# Mutating a nanobody against a Nocardia DUF2218 protein

How does a binder cover a surface that is partly oily and partly charged? On this DUF2218 domain-containing protein from Nocardia, the site mixes hydrophobic strand residues and exposed backbone with arginines and aspartates. Nonpolar groups benefit from burial, while charges pay for leaving water unless they find a partner.

The target sequence, possibly one domain of the protein: MAGVEINDRFVRRTLDNGRVEEVLWQELSEVRIITTADGPFADDVFFVLIGARGNGCVVPHSAADTAFLMRLQQLPGFDHAKVIEAMGTVTDRQFLVWRRRN

The starting nanobody: QVQLVESGGGLVQAGGSLRLSCAASGRILRVLAMGWFRQAPGKEREFVAAISLLTPSTYYADSVKGRFTISRDNAKNTVYLQMNSLKPEDTAVYYCAASTGVTPSDSEEDYAYWGQGTQVTVSS

Predicted structure:
Amino acid sequence: MAGVEINDRFVRRTLDNGRVEEVLWQELSEVRIITTADGPFADDVFFVLIGARGNGCVVPHSAADTAFLMRLQQLPGFDHAKVIEAMGTVTDRQFLVWRRRN
Amino acid sequence: QVQLVESGGGLVQAGGSLRLSCAASGRILRVLAMGWFRQAPGKEREFVAAISLLTPSTYYADSVKGRFTISRDNAKNTVYLQMNSLKPEDTAVYYCAASTGVTPSDSEEDYAYWGQGTQVTVSS
């Protein structure tokens, strides 16, 4: 099973084959939420973190602890209303909830 | 469920060009990267190229760098493989694959969905 590590410096997902997806908080450029209609036996909400170098990390909602969510909410311009809408969505949708401003 | 349909294969003389297309349909919002693999007769399937659907990242096998270009049209949910300067050793069935990770990958195990393949034959 792939593991997710979240701390003050990065979000990292280690896949079963040993490959690592990692985004540093300082390089974070975009956050999206993807919702799916996948039934009760699979994750149906995913956070997609995109770094400025073109790297990314997918965090299933089941791996998104309180500290992670609080860190996202502290991002300047984070769209809290879209997060609420996404958490109530049961269909396949994608939501842009944050993009770094220059 | 995601369906992937490849097109654009065929017979071409060495030195020629072909453009492959892969159209994704169905429940595609979790598809965040797509790639091409190929399998020649008697050989194991090998990585060709991959592209992220959300970032500018691309990744190529060394054997095709400089000759093949992967690109995308997100409005059409389609990924393309432009194959130039084709060689007889490029002859293979080309498979489109789709991943739920953002980072392009050269590992077959990272791809959850696969097309049925399209034949490319490069004659001398």

Every structure and binding verdict here is computed, not measured. Numbering runs sequentially along each chain, without an antibody scheme.

At the start, the nanobody's CDR1 pairs R27 with target D38 and D92, and lays L32 on target I34 and V48. CDR2 meets target I50 and G54, while CDR3 reaches target N17, R19 and G56. Each variant mutates the best design so far, the incumbent, and is compared with it.

1. What does E109N do to CDR3? Result: it is computed to be favorable and becomes the incumbent. The glutamate lay against target N17, whereas the shorter, neutral asparagine lies against target D16. Binder S107 now meets N17, and the T103 backbone hydrogen-bonds to target E21. Removing a negative charge near D16 may be what helps.

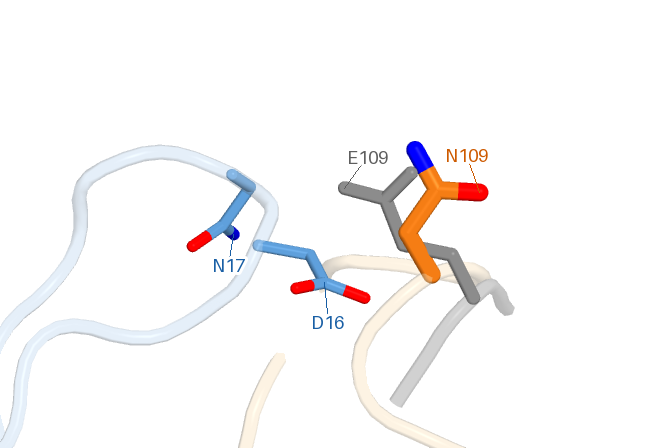
E109N beside target D16 and N17, with the old side chain gray, the new one orange and target residues blue. The close-ups each come from a single predicted structure, whose polar contacts are dashed; some don't hold up in repeat predictions, and the text doesn't count them.

2. How does L29V, one carbon shorter, suit CDR1? Result: the variant is a better predicted binder and is carried forward. Valine keeps leucine's contacts with target D92 and R93 and adds target I34. Its compact, branched shape seems to fit closer to that hydrophobic strand residue, although binder D110 now sits near the like charge of target D16.

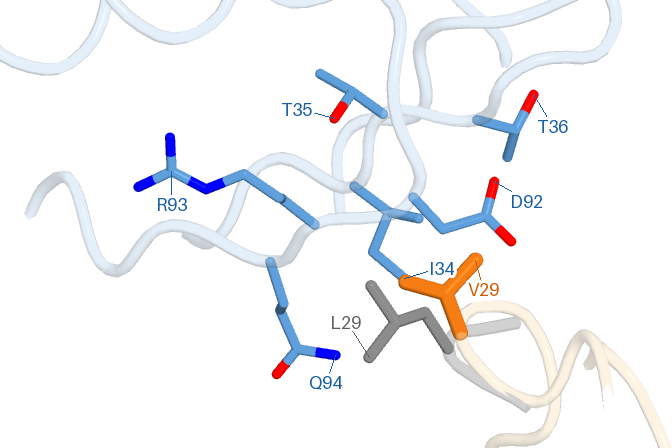
L29V with target I34, T36, D92 and R93.

3. What happens with two smaller side chains, R27T/V102A? Result: the pair scores below the incumbent and is dropped. Threonine only grazes target D92, giving up arginine's salt bridges to D38 and D92. Alanine stays on target G56 and adds C57, while binder T55 and S57 lose hydrogen bonds to the target's G54 backbone. The missing salt bridges are a plausible cause, but the mutations come together.

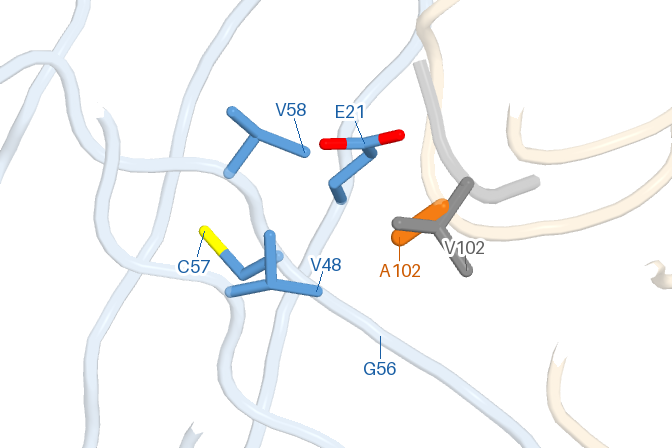
The V102A mutation near target E21, G56 and C57.

4. How does CDR3 respond to P104A? Result: it is predicted to be tolerated, with little change, so the incumbent stays. The proline's backbone hydrogen bond to target R19 disappears, and alanine makes no lasting contact. Binder D110 gains a salt bridge to R19 and a hydrogen bond to target N17, perhaps offsetting this and other losses.

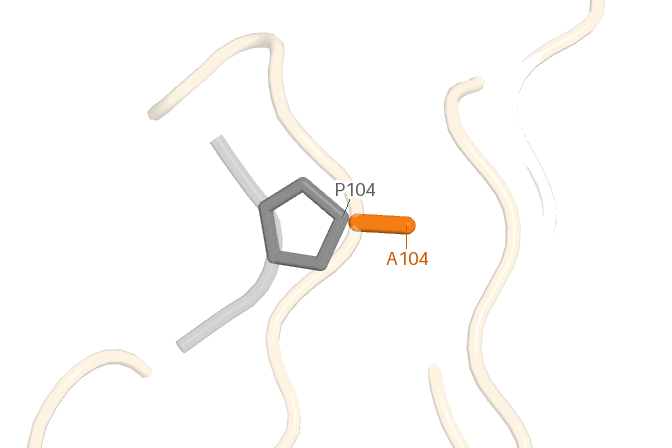
P104A, with no target residue close enough to draw.

5. What does the extra carbon of V102L bring? Result: the variant is predicted to bind more weakly and is set aside. Leucine retains valine's contact with target G56 and its backbone hydrogen bond to E21, and also reaches V48, C57 and V58. Yet binder D106 loses a hydrogen bond to target N17. The added bulk may displace the loop, so touching more residues need not mean fitting better.

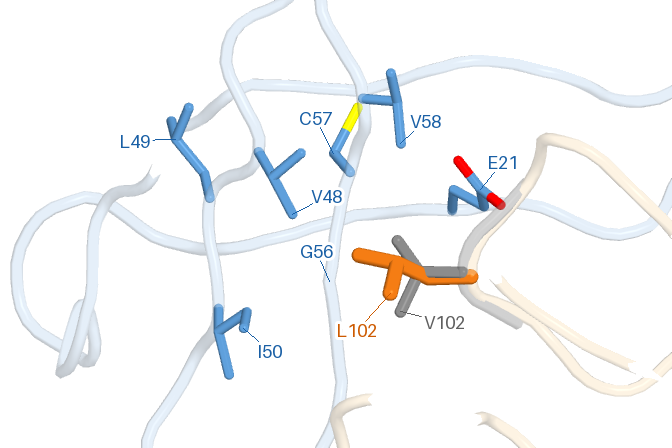
V102L among target E21, V48, G56, C57 and V58.

6. And that leucine alongside an aromatic ring, V102L/P104Y? Result: the combination is computed to be unfavorable and is not kept. Leucine again spreads onto target C57 and V58. Tyrosine finds no stable partner and lacks the proline's backbone bond to target R19, and CDR2 loses its hydrogen bonds to target G54. Since V102L alone also scores below the incumbent, tyrosine's share is unclear.

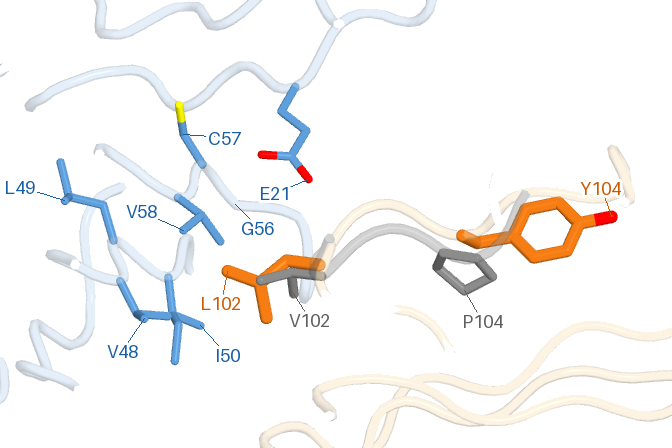
V102L/P104Y, with target E21, G56, C57 and V58.

7. How does L54F sit in CDR2? Result: it is predicted to be severely damaging, and leucine stays. Leucine rested on target I50, but the ring lies against target R32 and Q94 instead. It is probably too large or rigid for the original spot, and exchanges a hydrophobic partner for polar ones.

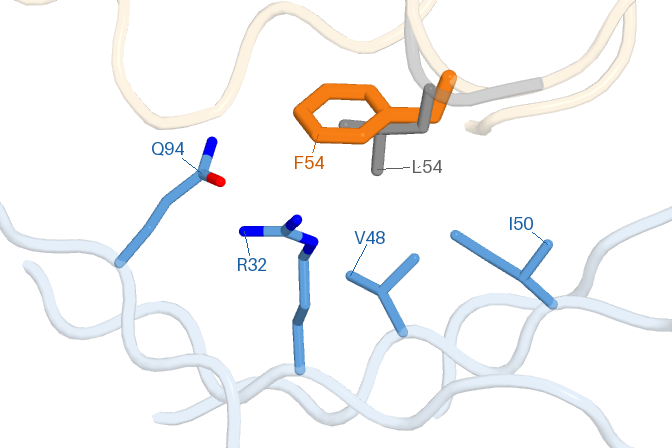
L54F with target R32, I50 and Q94.

8. What comes of I28T/S57V, spanning CDR1 and CDR2? Result: the pair is predicted to be advantageous and becomes the incumbent. Binder position 28 has no lasting target contact either way. At 57, serine's hydrogen bond to the target's G54 backbone gives way to valine packing on that glycine. Binder L32 regains target V48, and T103 hydrogen-bonds to the target's G56 backbone, while CDR3's backbone bonds to target E21 go. Neither mutation can be credited alone.

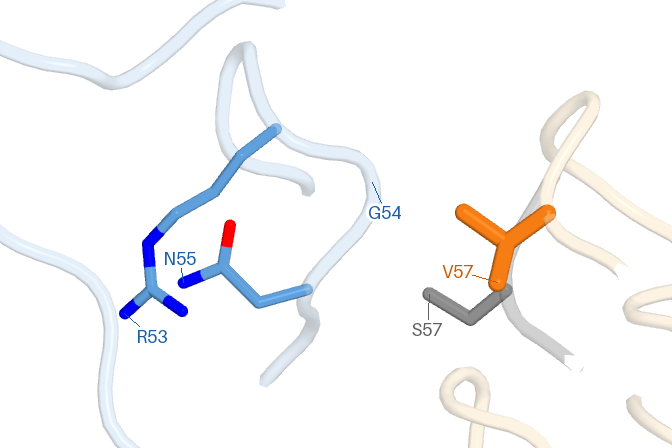
The S57V mutation beside target R53, G54 and N55.

9. What follows when D110Y swaps a charge for a ring? Result: the variant is a poorer predicted binder and is dropped. Aspartate formed a salt bridge with target R19 and a hydrogen bond with N17. Tyrosine instead lies against target L15 and E21, hydrogen-bonding to the latter. These contacts apparently do not make up for the lost charge pairing.

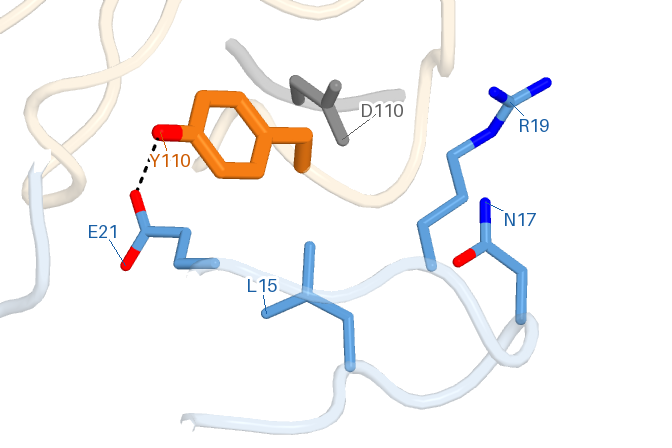
D110Y with target L15, N17, R19 and E21.

10. How does a small hydrophobe fare in R27V? Result: it scores below the incumbent, so arginine remains. Valine merely brushes target D92, and the salt bridges to D38 and D92 vanish. As with the earlier threonine, the side chain has neither the length nor the charge to engage these acidic loops, which likely explains the loss.

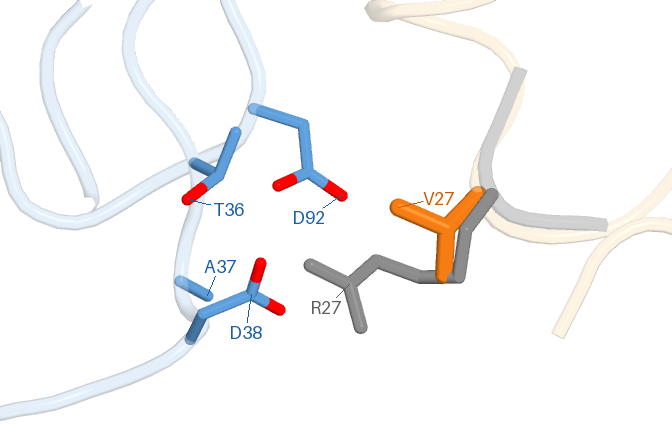
R27V near target D38 and D92.

11. What does V29L, restoring the starting residue, do now? Result: the variant is predicted to bind far more weakly and is discarded. Leucine keeps target D92 and R93 but trades I34 for the polar Q94. The substitution has now been made in both directions, and each time the favored residue is the valine that reaches I34.

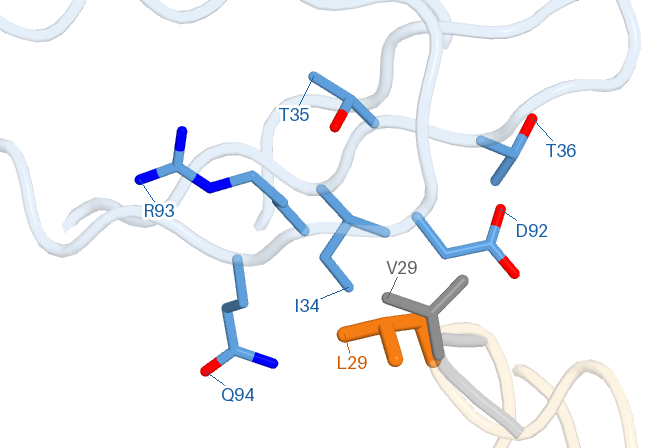
V29L with target I34, D92, R93 and Q94.

12. Does removing a side chain with S105G matter? Result: it is computed to be roughly neutral, and the incumbent stands. Serine and glycine both just skim target R19, so the hydroxyl seems to contribute little.

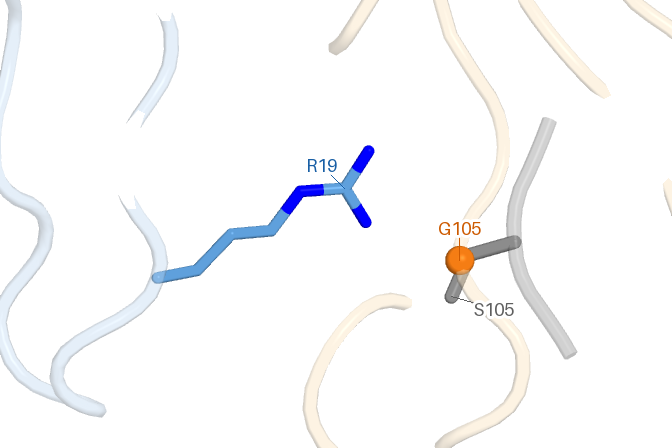
S105G near target R19.

13. How does CDR1 take R27L/L32I? Result: the pair is computed to be highly unfavorable and is not kept. The variant cannot be placed reliably on the target, so its contacts are unknown. It removes the arginine that paired with target D38 and D92, and reshapes the leucine that covered target I34 and V48. Either or both could be responsible for the size of the drop.

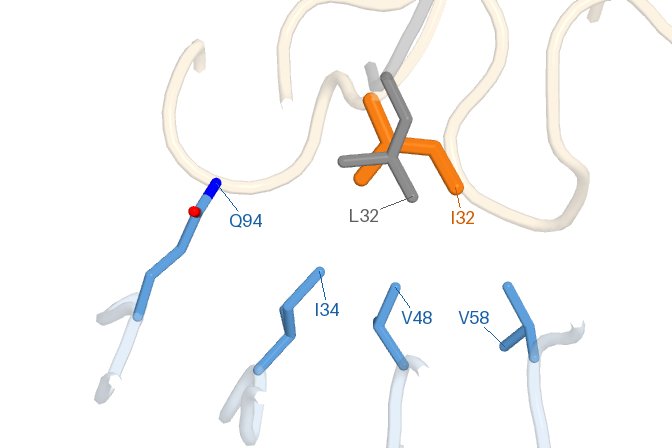
The L32I mutation with target I34 and V48.

14. What is the effect of R30G, at an arginine close to target R13? Result: it is predicted to be damaging, and arginine stays. Glycine removes that like-charge pairing, but also the packing on target T36 and F46, leaving only a glancing touch on I34. Arginine's long side chain seems to be worth more as a packing surface than its charge costs, though glycine may also loosen the loop.

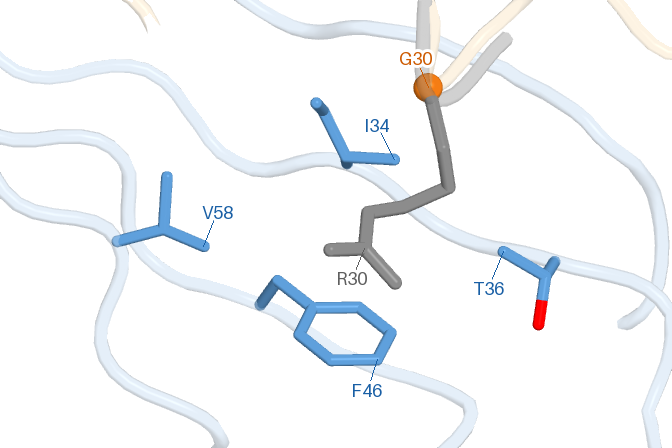
R30G with target I34, T36 and F46.

15. What does a negative charge do in S107E? Result: the variant scores about level with the incumbent and is not adopted. Neither serine nor glutamate holds a contact with the target, and no salt bridge to the nearby target R19 appears.

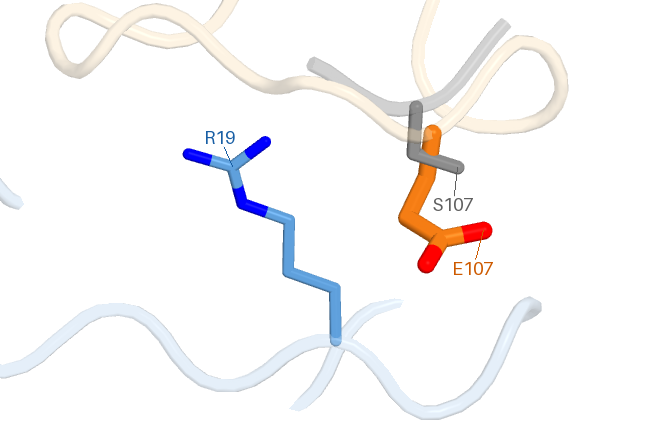
S107E near target R19.

16. What about a positive charge in CDR2, L54K? Result: the variant is a poorer predicted binder, so leucine is retained. In this incumbent, leucine lies against target R32 and I50. Lysine hydrogen-bonds to target Q94, but leaves I50 and brings its charge close to R32. Repulsion may contribute, and the loss of I50 is shared with phenylalanine.

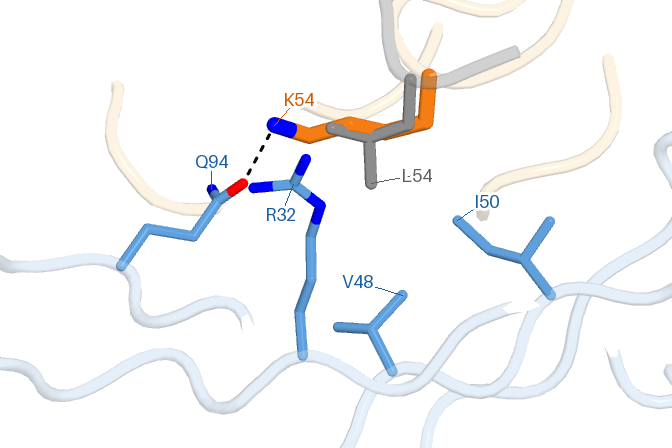
L54K with target R32, I50 and Q94.

17. How does the hydrophobic S107I compare? Result: it is predicted to be tolerated, with no real gain, and serine stays. Isoleucine, like serine and glutamate, makes no persistent target contact. Three different chemistries behaving alike suggest that this position lies outside the working interface.

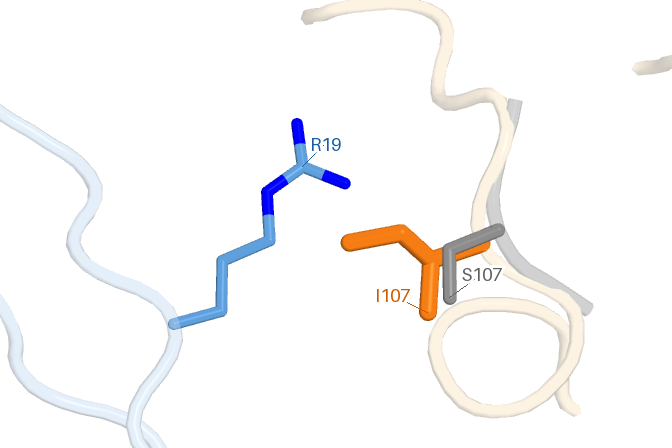
S107I near target R19.

18. What does a long, charged side chain do in T103R? Result: the variant is predicted to bind more tightly and becomes the incumbent. Threonine's hydrogen bond to the target's G56 backbone is lost, and arginine only grazes target R19 and G54. The contacts do not explain this gain.

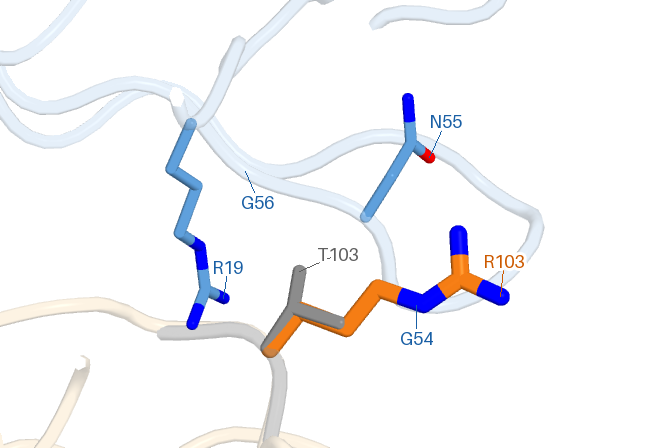
T103R with target R19, G54 and G56.

19. And a small hydroxyl at that position, R103S? Result: it scores below the incumbent and is dropped. Serine lightly touches target G54, N55 and G56, while binder T55 regains a hydrogen bond to the G54 backbone. Arginine is thus favored over both serine and threonine, for reasons the contacts leave open.

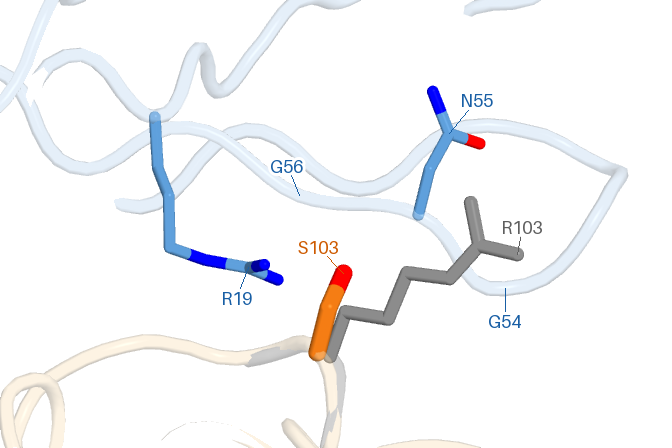
R103S with target G54, N55 and G56.

The best design is variant 18, which carries I28T/L29V/S57V/T103R/E109N. It is a far better predicted binder than the start, and its interface is modelled with confidence.

Its sequence: QVQLVESGGGLVQAGGSLRLSCAASGRTVRVLAMGWFRQAPGKEREFVAAISLLTPVTYYADSVKGRFTISRDNAKNTVYLQMNSLKPEDTAVYYCAASTGVRPSDSENDYAYWGQGTQVTVSS

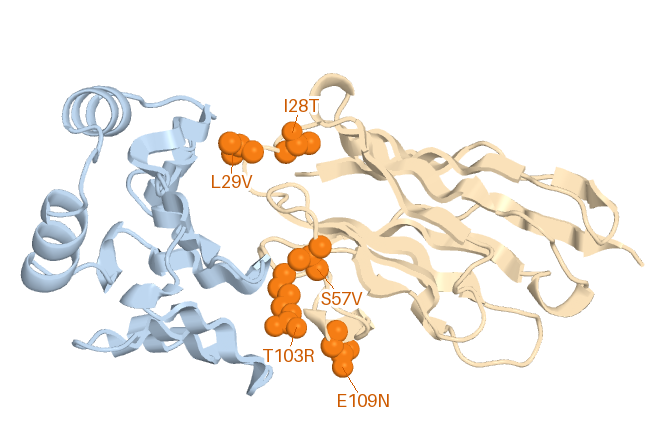
The final complex, with the target pale blue, the nanobody pale orange and side chains that differ from the start as orange spheres.

What does this target want from a binder? The predictions favor closely sized aliphatic side chains over its hydrophobic strands: binder V29 reaching target I34, and binder L54 on target I50. Binder L32 covers target I34 and V48, though it is never changed alone. Binder T55, V57 and V102 lie over the target's G54 and G56, where the absence of side chains allows a close approach.

Around that core, the predictions favor complementary charges, with binder R27 facing target D38 and D92, and binder D110 facing target R19 and N17. They also favor the long binder R30 across target T36 and F46, neutral asparagine over glutamate at 109, and, without a clear structural reason, arginine at 103. Binder positions 104, 105 and 107 tolerate the single changes tried.

The changes to avoid, by these predictions, are leucine at binder position 29 or 102, phenylalanine or lysine at 54, glycine at 30, and giving up the salt bridges at 27 or 110.